Scientist: The target is a winged helix-turn-helix domain-containing protein from a Planctomycetaceae bacterium, possibly just one domain of it.

Its sequence is: MRQTDFADRSRDEQIGAIAGTIWQFLNSNDQVSASKLVKEIEGSRDLIMQGIGWLAREGKLEFIAKQKGKQRQLIRLK

The starting minibinder, 92 residues long, is: SESPKEVIDKIVDLAAKVSPDPKVLALVKKVAESSAGNVKLLRAFLESLKDPEKAKNFISMAKSALKSDDPAAKELLSSPRFIAAIAALRSQ

Folding the sequences together gives this model.
């Protein structure tokens, strides 16, 4: 069911805004899992995943397999 | 025009040039199949993987997701919105 509103902001504007929020979160939290990003960043899950993709396409992210007890993927700024 | 299956097979063939690991290739195939209902997105993803650096980066993301116990790691790779962004396809 779609709620939408009249505001059909450009998807590029929405992506730019959520990408900036994700960048600031990673700048303050070093490296985090995808689940932590989706839990902590305000926005729909799909928009958050699109923001992560935008930062990745701009070459701003690393996806790291770190093992500190358990294997996990972590995401950080380059 | 190509069917989704033919595009998916080409995506997996490009990925196989970067990594022969069957588990990685199975994940790449599953990721592509999650977008089989959107041939425009699948073609954009295929075109992005023709750039060797983008292919290498995607395979690195896939390898790290295979090693994760975080279910969102594989979900991210299968997200149409994530794939559209990395393929530089404007919103879906």
């Amino acid at each position: 069911m779609r709620q939408t509103d009249f505001a059909d902001r450009s998807r590029d504007e929405q992506i730019g805004a959520i990408a900036g929020t994700i960048w600031q979160f990673l700048n303050s939290n070093d490296q985090v899992s995808a689940s932590k990003l989706v839990k902590e960043i305000e926005g729909s899950r799909d928009l958050i995943m699109q923001g992560i993709g935008w930062l990745a396409r701009e070459g701003k992210l690393e996806f790291i397999a770190k093992q500190k007890g358990k294997q996990r993927q972590l995401i950080r700024l380059k | 025009s190509e069917s989704p299956k033919e595009v998916i097979d080409k995506i997996v063939d490009l990925a196989a040039k970067v990594s022969p690991d069957p588990k990685v290739l199975a994940l790449v195939k599953k990721v592509a199949e999650s977008s089989a209902g959107n041939v425009k997105l699948l073609r954009a993803f295929l075109e992005s993987l023709k750039d060797p650096e983008k292919a290498k980066n995607f395979i690195s993301m896939a390898k790290s997701a295979l090693k994760s116990d975080d279910p969102a790691a594989k979900e991210l790779l299968s997200s149409p919105r994530f794939i559209a962004a990395i393929a530089a396809l404007r919103s879906q």

What is the site like?

Colleague: A target helix presents Met49, Ile52 and Gly53 among the polar Arg45, Asp46, Gln50 and Arg57, and neighbouring strands add Phe63 and Gln73. The binder meets them with helices 4 and 5 and their connecting loop. Every structure and outcome here is computed, with no experiment behind it.

Scientist: In the first round, would Ile83Asn be expected to hurt how this binder sticks?

Colleague: Yes, it's predicted to hurt. Binder Ile83, in helix 5, has no steady target contact, so the contacts don't explain why the variant lacks a reliable pose.

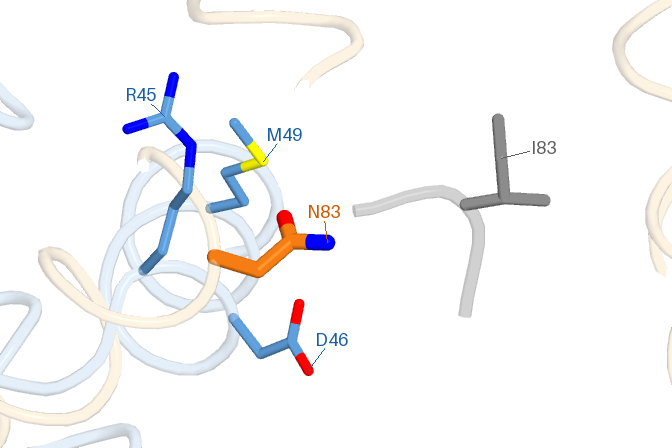
Ile83Asn overlaid on the earlier pose near target Arg45, Asp46 and Met49, with the old side chain gray, the new orange and target residues blue. Throughout, dashed lines are the polar contacts of just the one model drawn; the description keeps to bonds found in a majority of the models.

Scientist: Is Ser68Glu/Ala73Tyr expected to bind less well than the start?

Colleague: Yes, it's predicted to bind more weakly. Both original residues touch target Gln73, and loop residue Ser68 hydrogen-bonds to its backbone. Larger side chains may crowd that strand, though the variant's placement is uncertain.

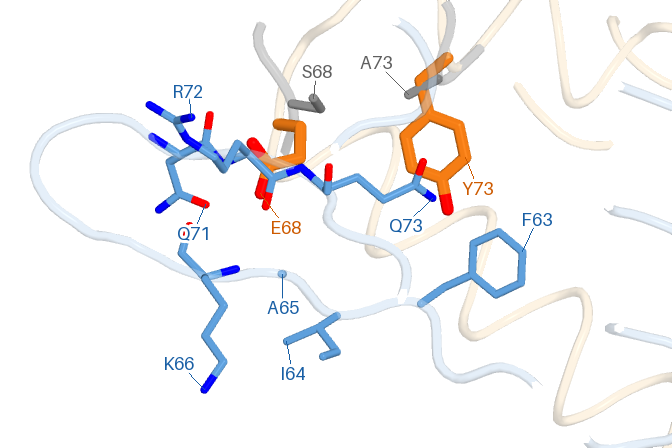
Ser68Glu/Ala73Tyr overlaid on the earlier pose, beside target Phe63, Arg72 and Gln73.

Scientist: Tell me plainly whether Ala72Leu helps or harms.

Colleague: Harms, by prediction. Binder Ala72 rests against target Ala34 and Ser35, where leucine may not fit. No dependable pose emerges.

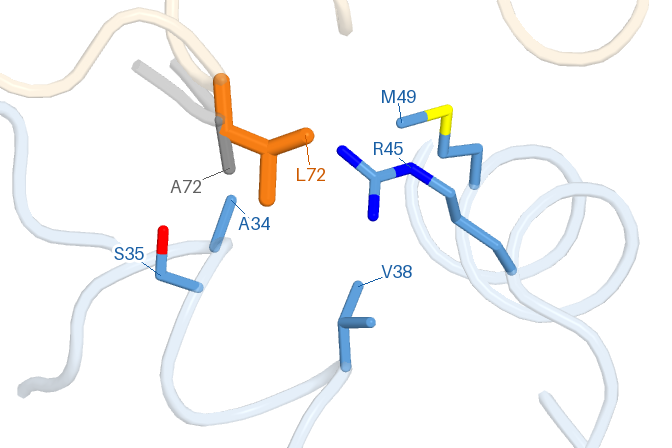
Ala72Leu near target Ala34, Ser35 and Val38.

Scientist: Would Ser79Arg hurt?

Colleague: Yes, it's expected to. Binder Ser79 touches target Met49. Arginine can't be placed confidently, but its charge might be unwelcome near target Arg45.

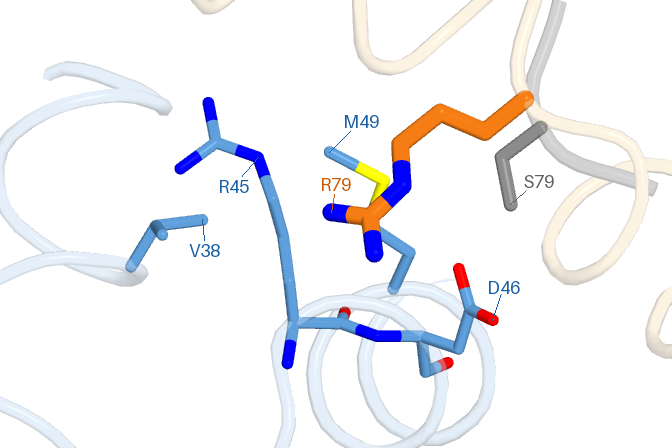
Ser79Arg overlaid on the earlier pose, near target Arg45, Asp46 and Met49.

Scientist: Is Ala72Thr/Ala85His expected to bind less well?

Colleague: Yes, that's the prediction. Binder Ala85 lies against target Gln50 and Gly53, its backbone hydrogen-bonding to Arg57. Both mutations enlarge an interface alanine, so crowding is plausible, but the pose is unresolved and neither can be singled out.

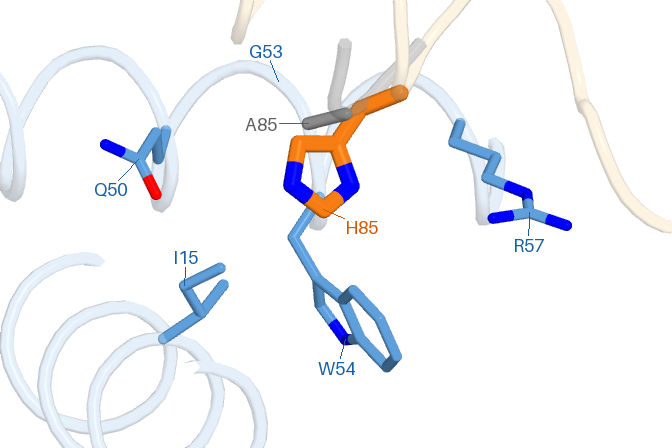
Ala85His near target Gln50, Gly53 and Arg57.

Scientist: Does Ala72Ile/Leu76Asp/Arg81Tyr/Ser91Glu help or harm?

Colleague: It harms predicted binding, leaving no trustworthy pose. Binder Leu76 covers target Met49 and Ile52, a greasy patch that probably suits aspartate poorly. Binder Arg81, which hydrogen-bonds to target Gln50, is also replaced, so the cause may be shared.

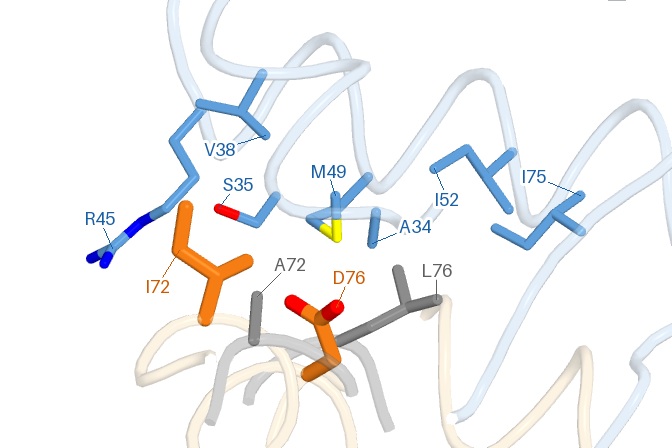
Ala72Ile/Leu76Asp near target Ala34, Ser35, Met49 and Ile52.

Scientist: Would Met61Ile/Ser64Arg/Ala73Leu/Arg81Pro hurt?

Colleague: Yes, it's predicted to, so the start remains the best design so far. Binder Met61 touches target Phe63, and binder Ser64 hydrogen-bonds to target Gln73. Those contacts may suffer, and proline could distort helix 5, but there's no clear pose to check.

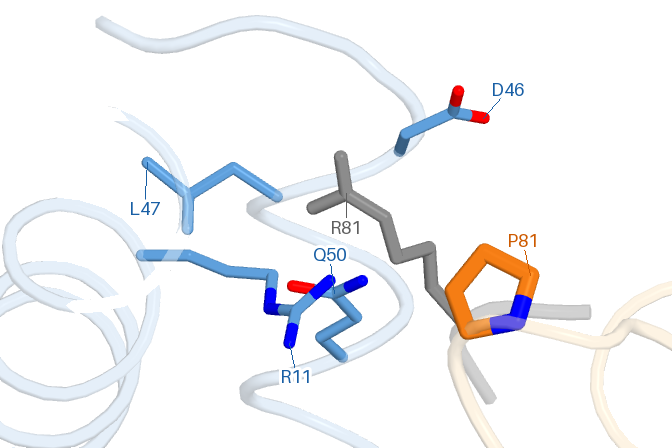
Arg81Pro near target Arg11, Asp46 and Gln50.

Scientist: Would Ser48Tyr be expected to bind less well?

Colleague: No, it's predicted to bind far better, and the mutation is kept. Binder Ser48, in helix 3, makes no steady contact, whereas tyrosine reaches target Arg57. Aromatic rings often sit well against arginine, which may explain the gain. Binder Ile86 also leaves target Gly53 for Arg57, taking over the backbone hydrogen bond from binder Ala85.

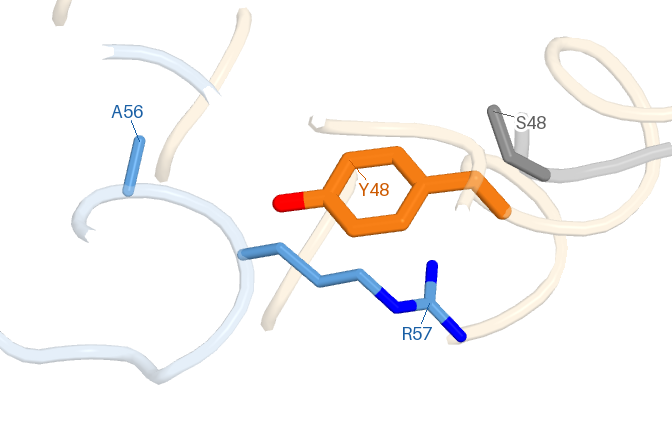
Ser48Tyr beside target Ala56 and Arg57.

Scientist: Plainly, does adding Ser79Tyr/Ile83Asn help or harm?

Colleague: It harms greatly, by prediction. Binder Ser79 touches target Met49, and binder Ile83 still has no steady partner. The variant has no reliable placement, and these contacts don't explain so large a loss.

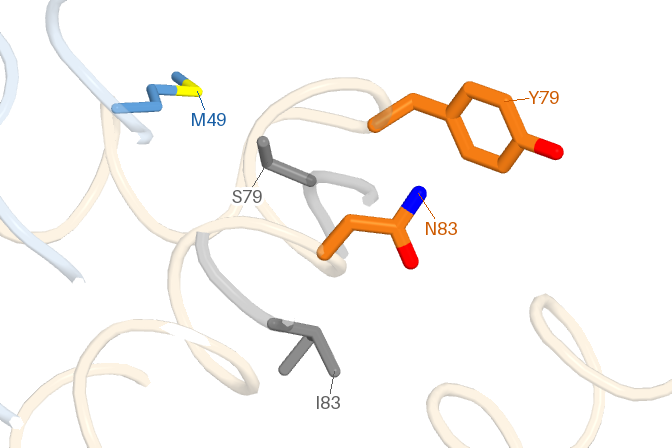
Ser79Tyr/Ile83Asn overlaid on the earlier pose, near target Met49.

Scientist: Would Ser79Tyr/Pro80His hurt?

Colleague: No, it's predicted to help a lot, actually, and both mutations carry forward. Binder Tyr79 keeps the contact with target Met49, adds Gln50 and hydrogen-bonds to Asp46. Where proline had no steady contact, binder His80 meets target Ala56 and Arg57 and hydrogen-bonds to the Gly53 backbone. The pose shifts, loosening contacts with target Ala34 and Ser35 and bringing binder Ile83 against target Gln50. Broader coverage of the target helix probably helps, though neither mutation is tested alone.

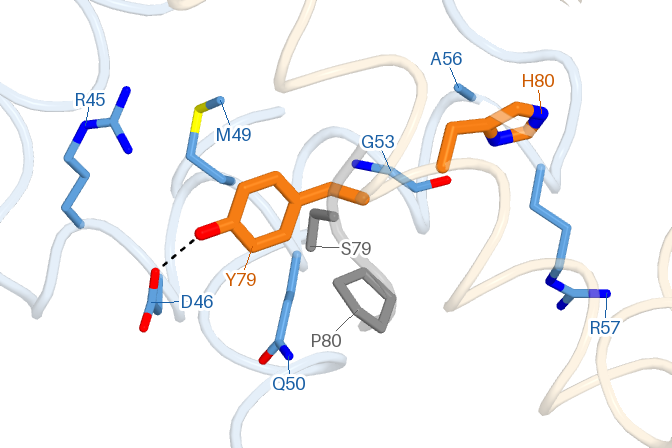
Ser79Tyr/Pro80His with the old binder overlaid on the new pose, near target Asp46, Met49, Gly53 and Arg57.

Scientist: Would Ala73Leu be expected to bind less well than the best design so far?

Colleague: Yes, it's predicted to bind far more weakly, with no convincing pose. Binder Ala73 sits against target Gln73, a polar spot that may not accept a bulky, branched hydrocarbon.

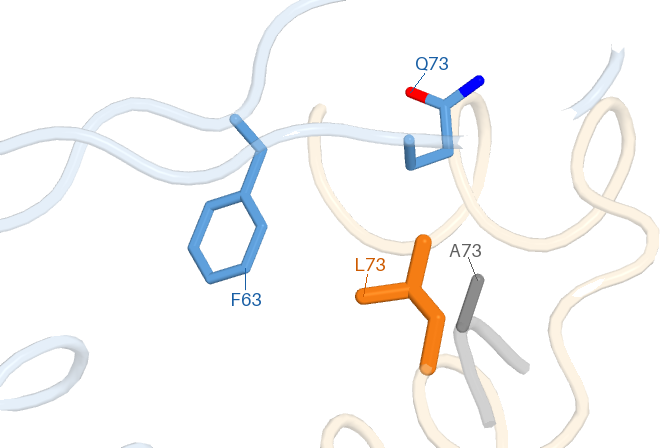
Ala73Leu near target Phe63 and Gln73.

Scientist: Tell me whether Glu47Lys/Lys67Ala/Ala73Asp/Ile83Asn helps or harms.

Colleague: It helps predicted binding, and all four are kept. Binder Asp73 adds a hydrogen bond to the backbone of target Gln73. Binder Ile83 lies against target Gln50, Gly53 and Trp54; asparagine there hydrogen-bonds to Gln50's side chain and backbone, and through its own backbone to Arg57. Binder position 47 still has no steady contact, and Ala67 only grazes target Ala65, which the lysine leans on.

Ile83Asn appears in two losing rounds, so perhaps it needs the shifted pose to find polar partners. Still, no single mutation can take the credit.

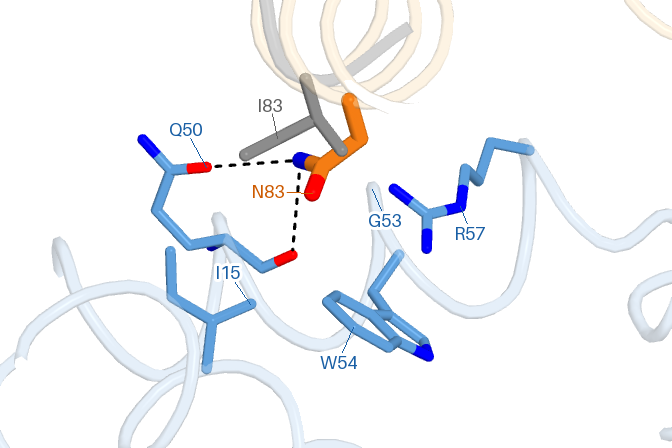
Ile83Asn near target Gln50, Gly53, Trp54 and Arg57.

Scientist: Would Arg90Lys hurt?

Colleague: No, no real effect is predicted. Either residue forms a salt bridge with target Asp12, so the positive charge seems sufficient. Arginine stays.

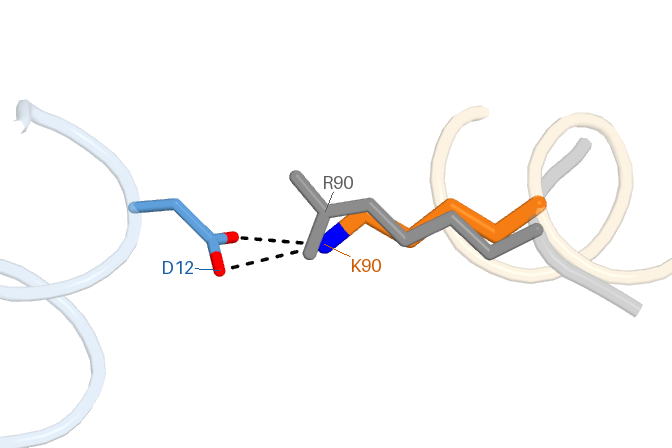
Arg90Lys beside target Asp12.

Scientist: Is Met61Tyr/Ala65Pro/Ala72Ser/Glu75Asp expected to bind less well?

Colleague: Yes, it's predicted to bind much more weakly. Binder Ala65 hydrogen-bonds through its backbone to target Gln73, and proline could disrupt helix 4 there. Shortening binder Glu75 might strain its salt bridge with target Arg45, while tyrosine might crowd target Phe63. Without a credible pose, these remain guesses.

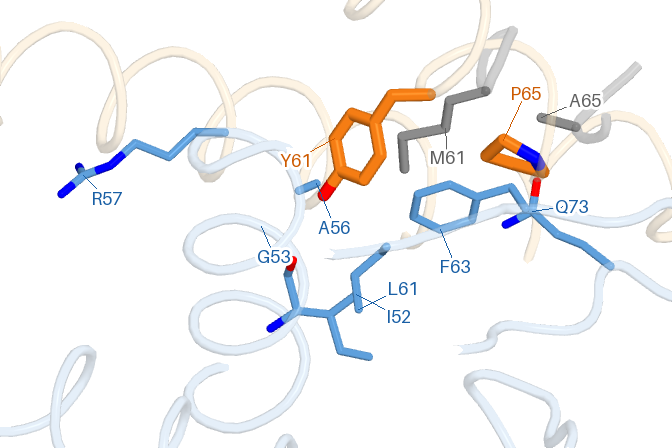
Met61Tyr/Ala65Pro overlaid on the earlier pose, near target Ala56, Phe63 and Gln73.

Scientist: Does Tyr48Leu/His80Tyr help or harm?

Colleague: It harms modelled binding badly. Binder Tyr48 lies against target Arg57 and now hydrogen-bonds to its backbone, whereas leucine hardly reaches it. Binder Tyr80 keeps histidine's contacts with target Ala56 and Arg57, but binder Asn83 loses hydrogen bonds to target Gln50 and Arg57. Either mutation could be disturbing that network.

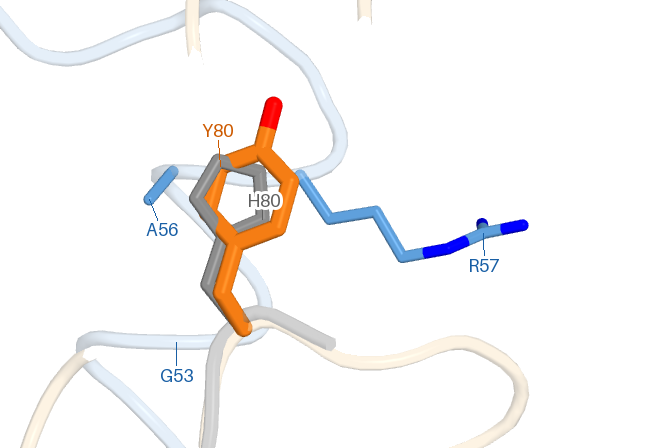
His80Tyr near target Gly53, Ala56 and Arg57.

Scientist: Would Ala65Ser hurt?

Colleague: No, predicted binding is about the same, and alanine stays. The hydrogen bond to target Gln73 persists, presumably because it uses the binder's backbone.

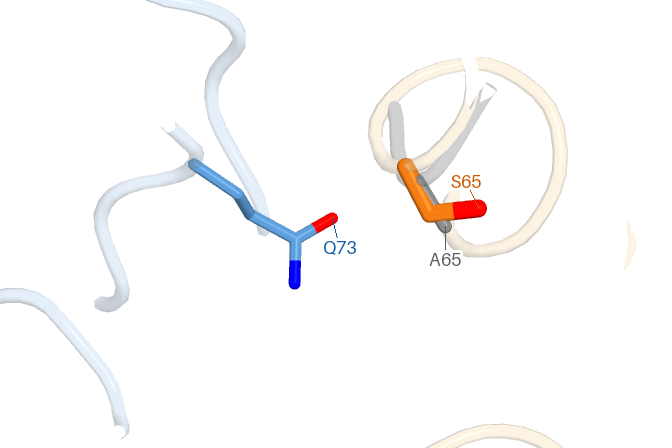
Ala65Ser beside target Gln73.

Scientist: Which design comes out best overall?

Colleague: The one carrying Glu47Lys/Ser48Tyr/Lys67Ala/Ala73Asp/Ser79Tyr/Pro80His/Ile83Asn. It is predicted to bind far better than the start, with a confidently modelled interface.

Its sequence is: SESPKEVIDKIVDLAAKVSPDPKVLALVKKVAESSAGNVKLLRAFLKYLKDPEKAKNFISMAKSALASDDPADKELLSYHRFNAAIAALRSQ

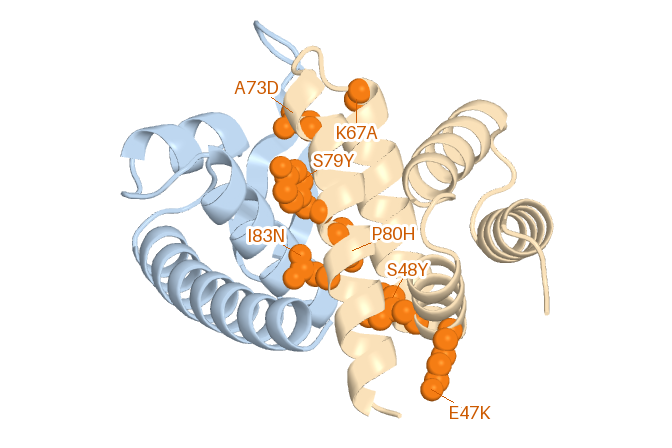
The final complex, with the target pale blue, the binder pale orange and side chains that differ from the start as orange spheres.

Scientist: So what does this target want from a binder?

Colleague: The predictions favor covering its helix with side chains that combine packing and hydrogen bonding: binder Tyr48 and His80 around target Arg57, binder Tyr79 at target Asp46 and, in the shifted pose, binder Asn83 at target Gln50. Along the strand, they favor small or polar binder residues, with Ser64, Ala65 and Asp73 hydrogen-bonding to target Gln73.

The favored design also retains hydrophobic Leu76 against target Met49 and Ile52, and binder Met61 against target Phe63, though neither is varied alone. An acid at binder position 75 and a base at 90 pair with target Arg45 and Asp12.

The predictions disfavor leucine at binder position 73 and, in the starting design, leucine at 72, arginine at 79 or asparagine at 83. More tentatively, since the evidence comes from combined mutations, they argue against new prolines in the interface helices, a charge at 76, and giving up the tyrosine at 48.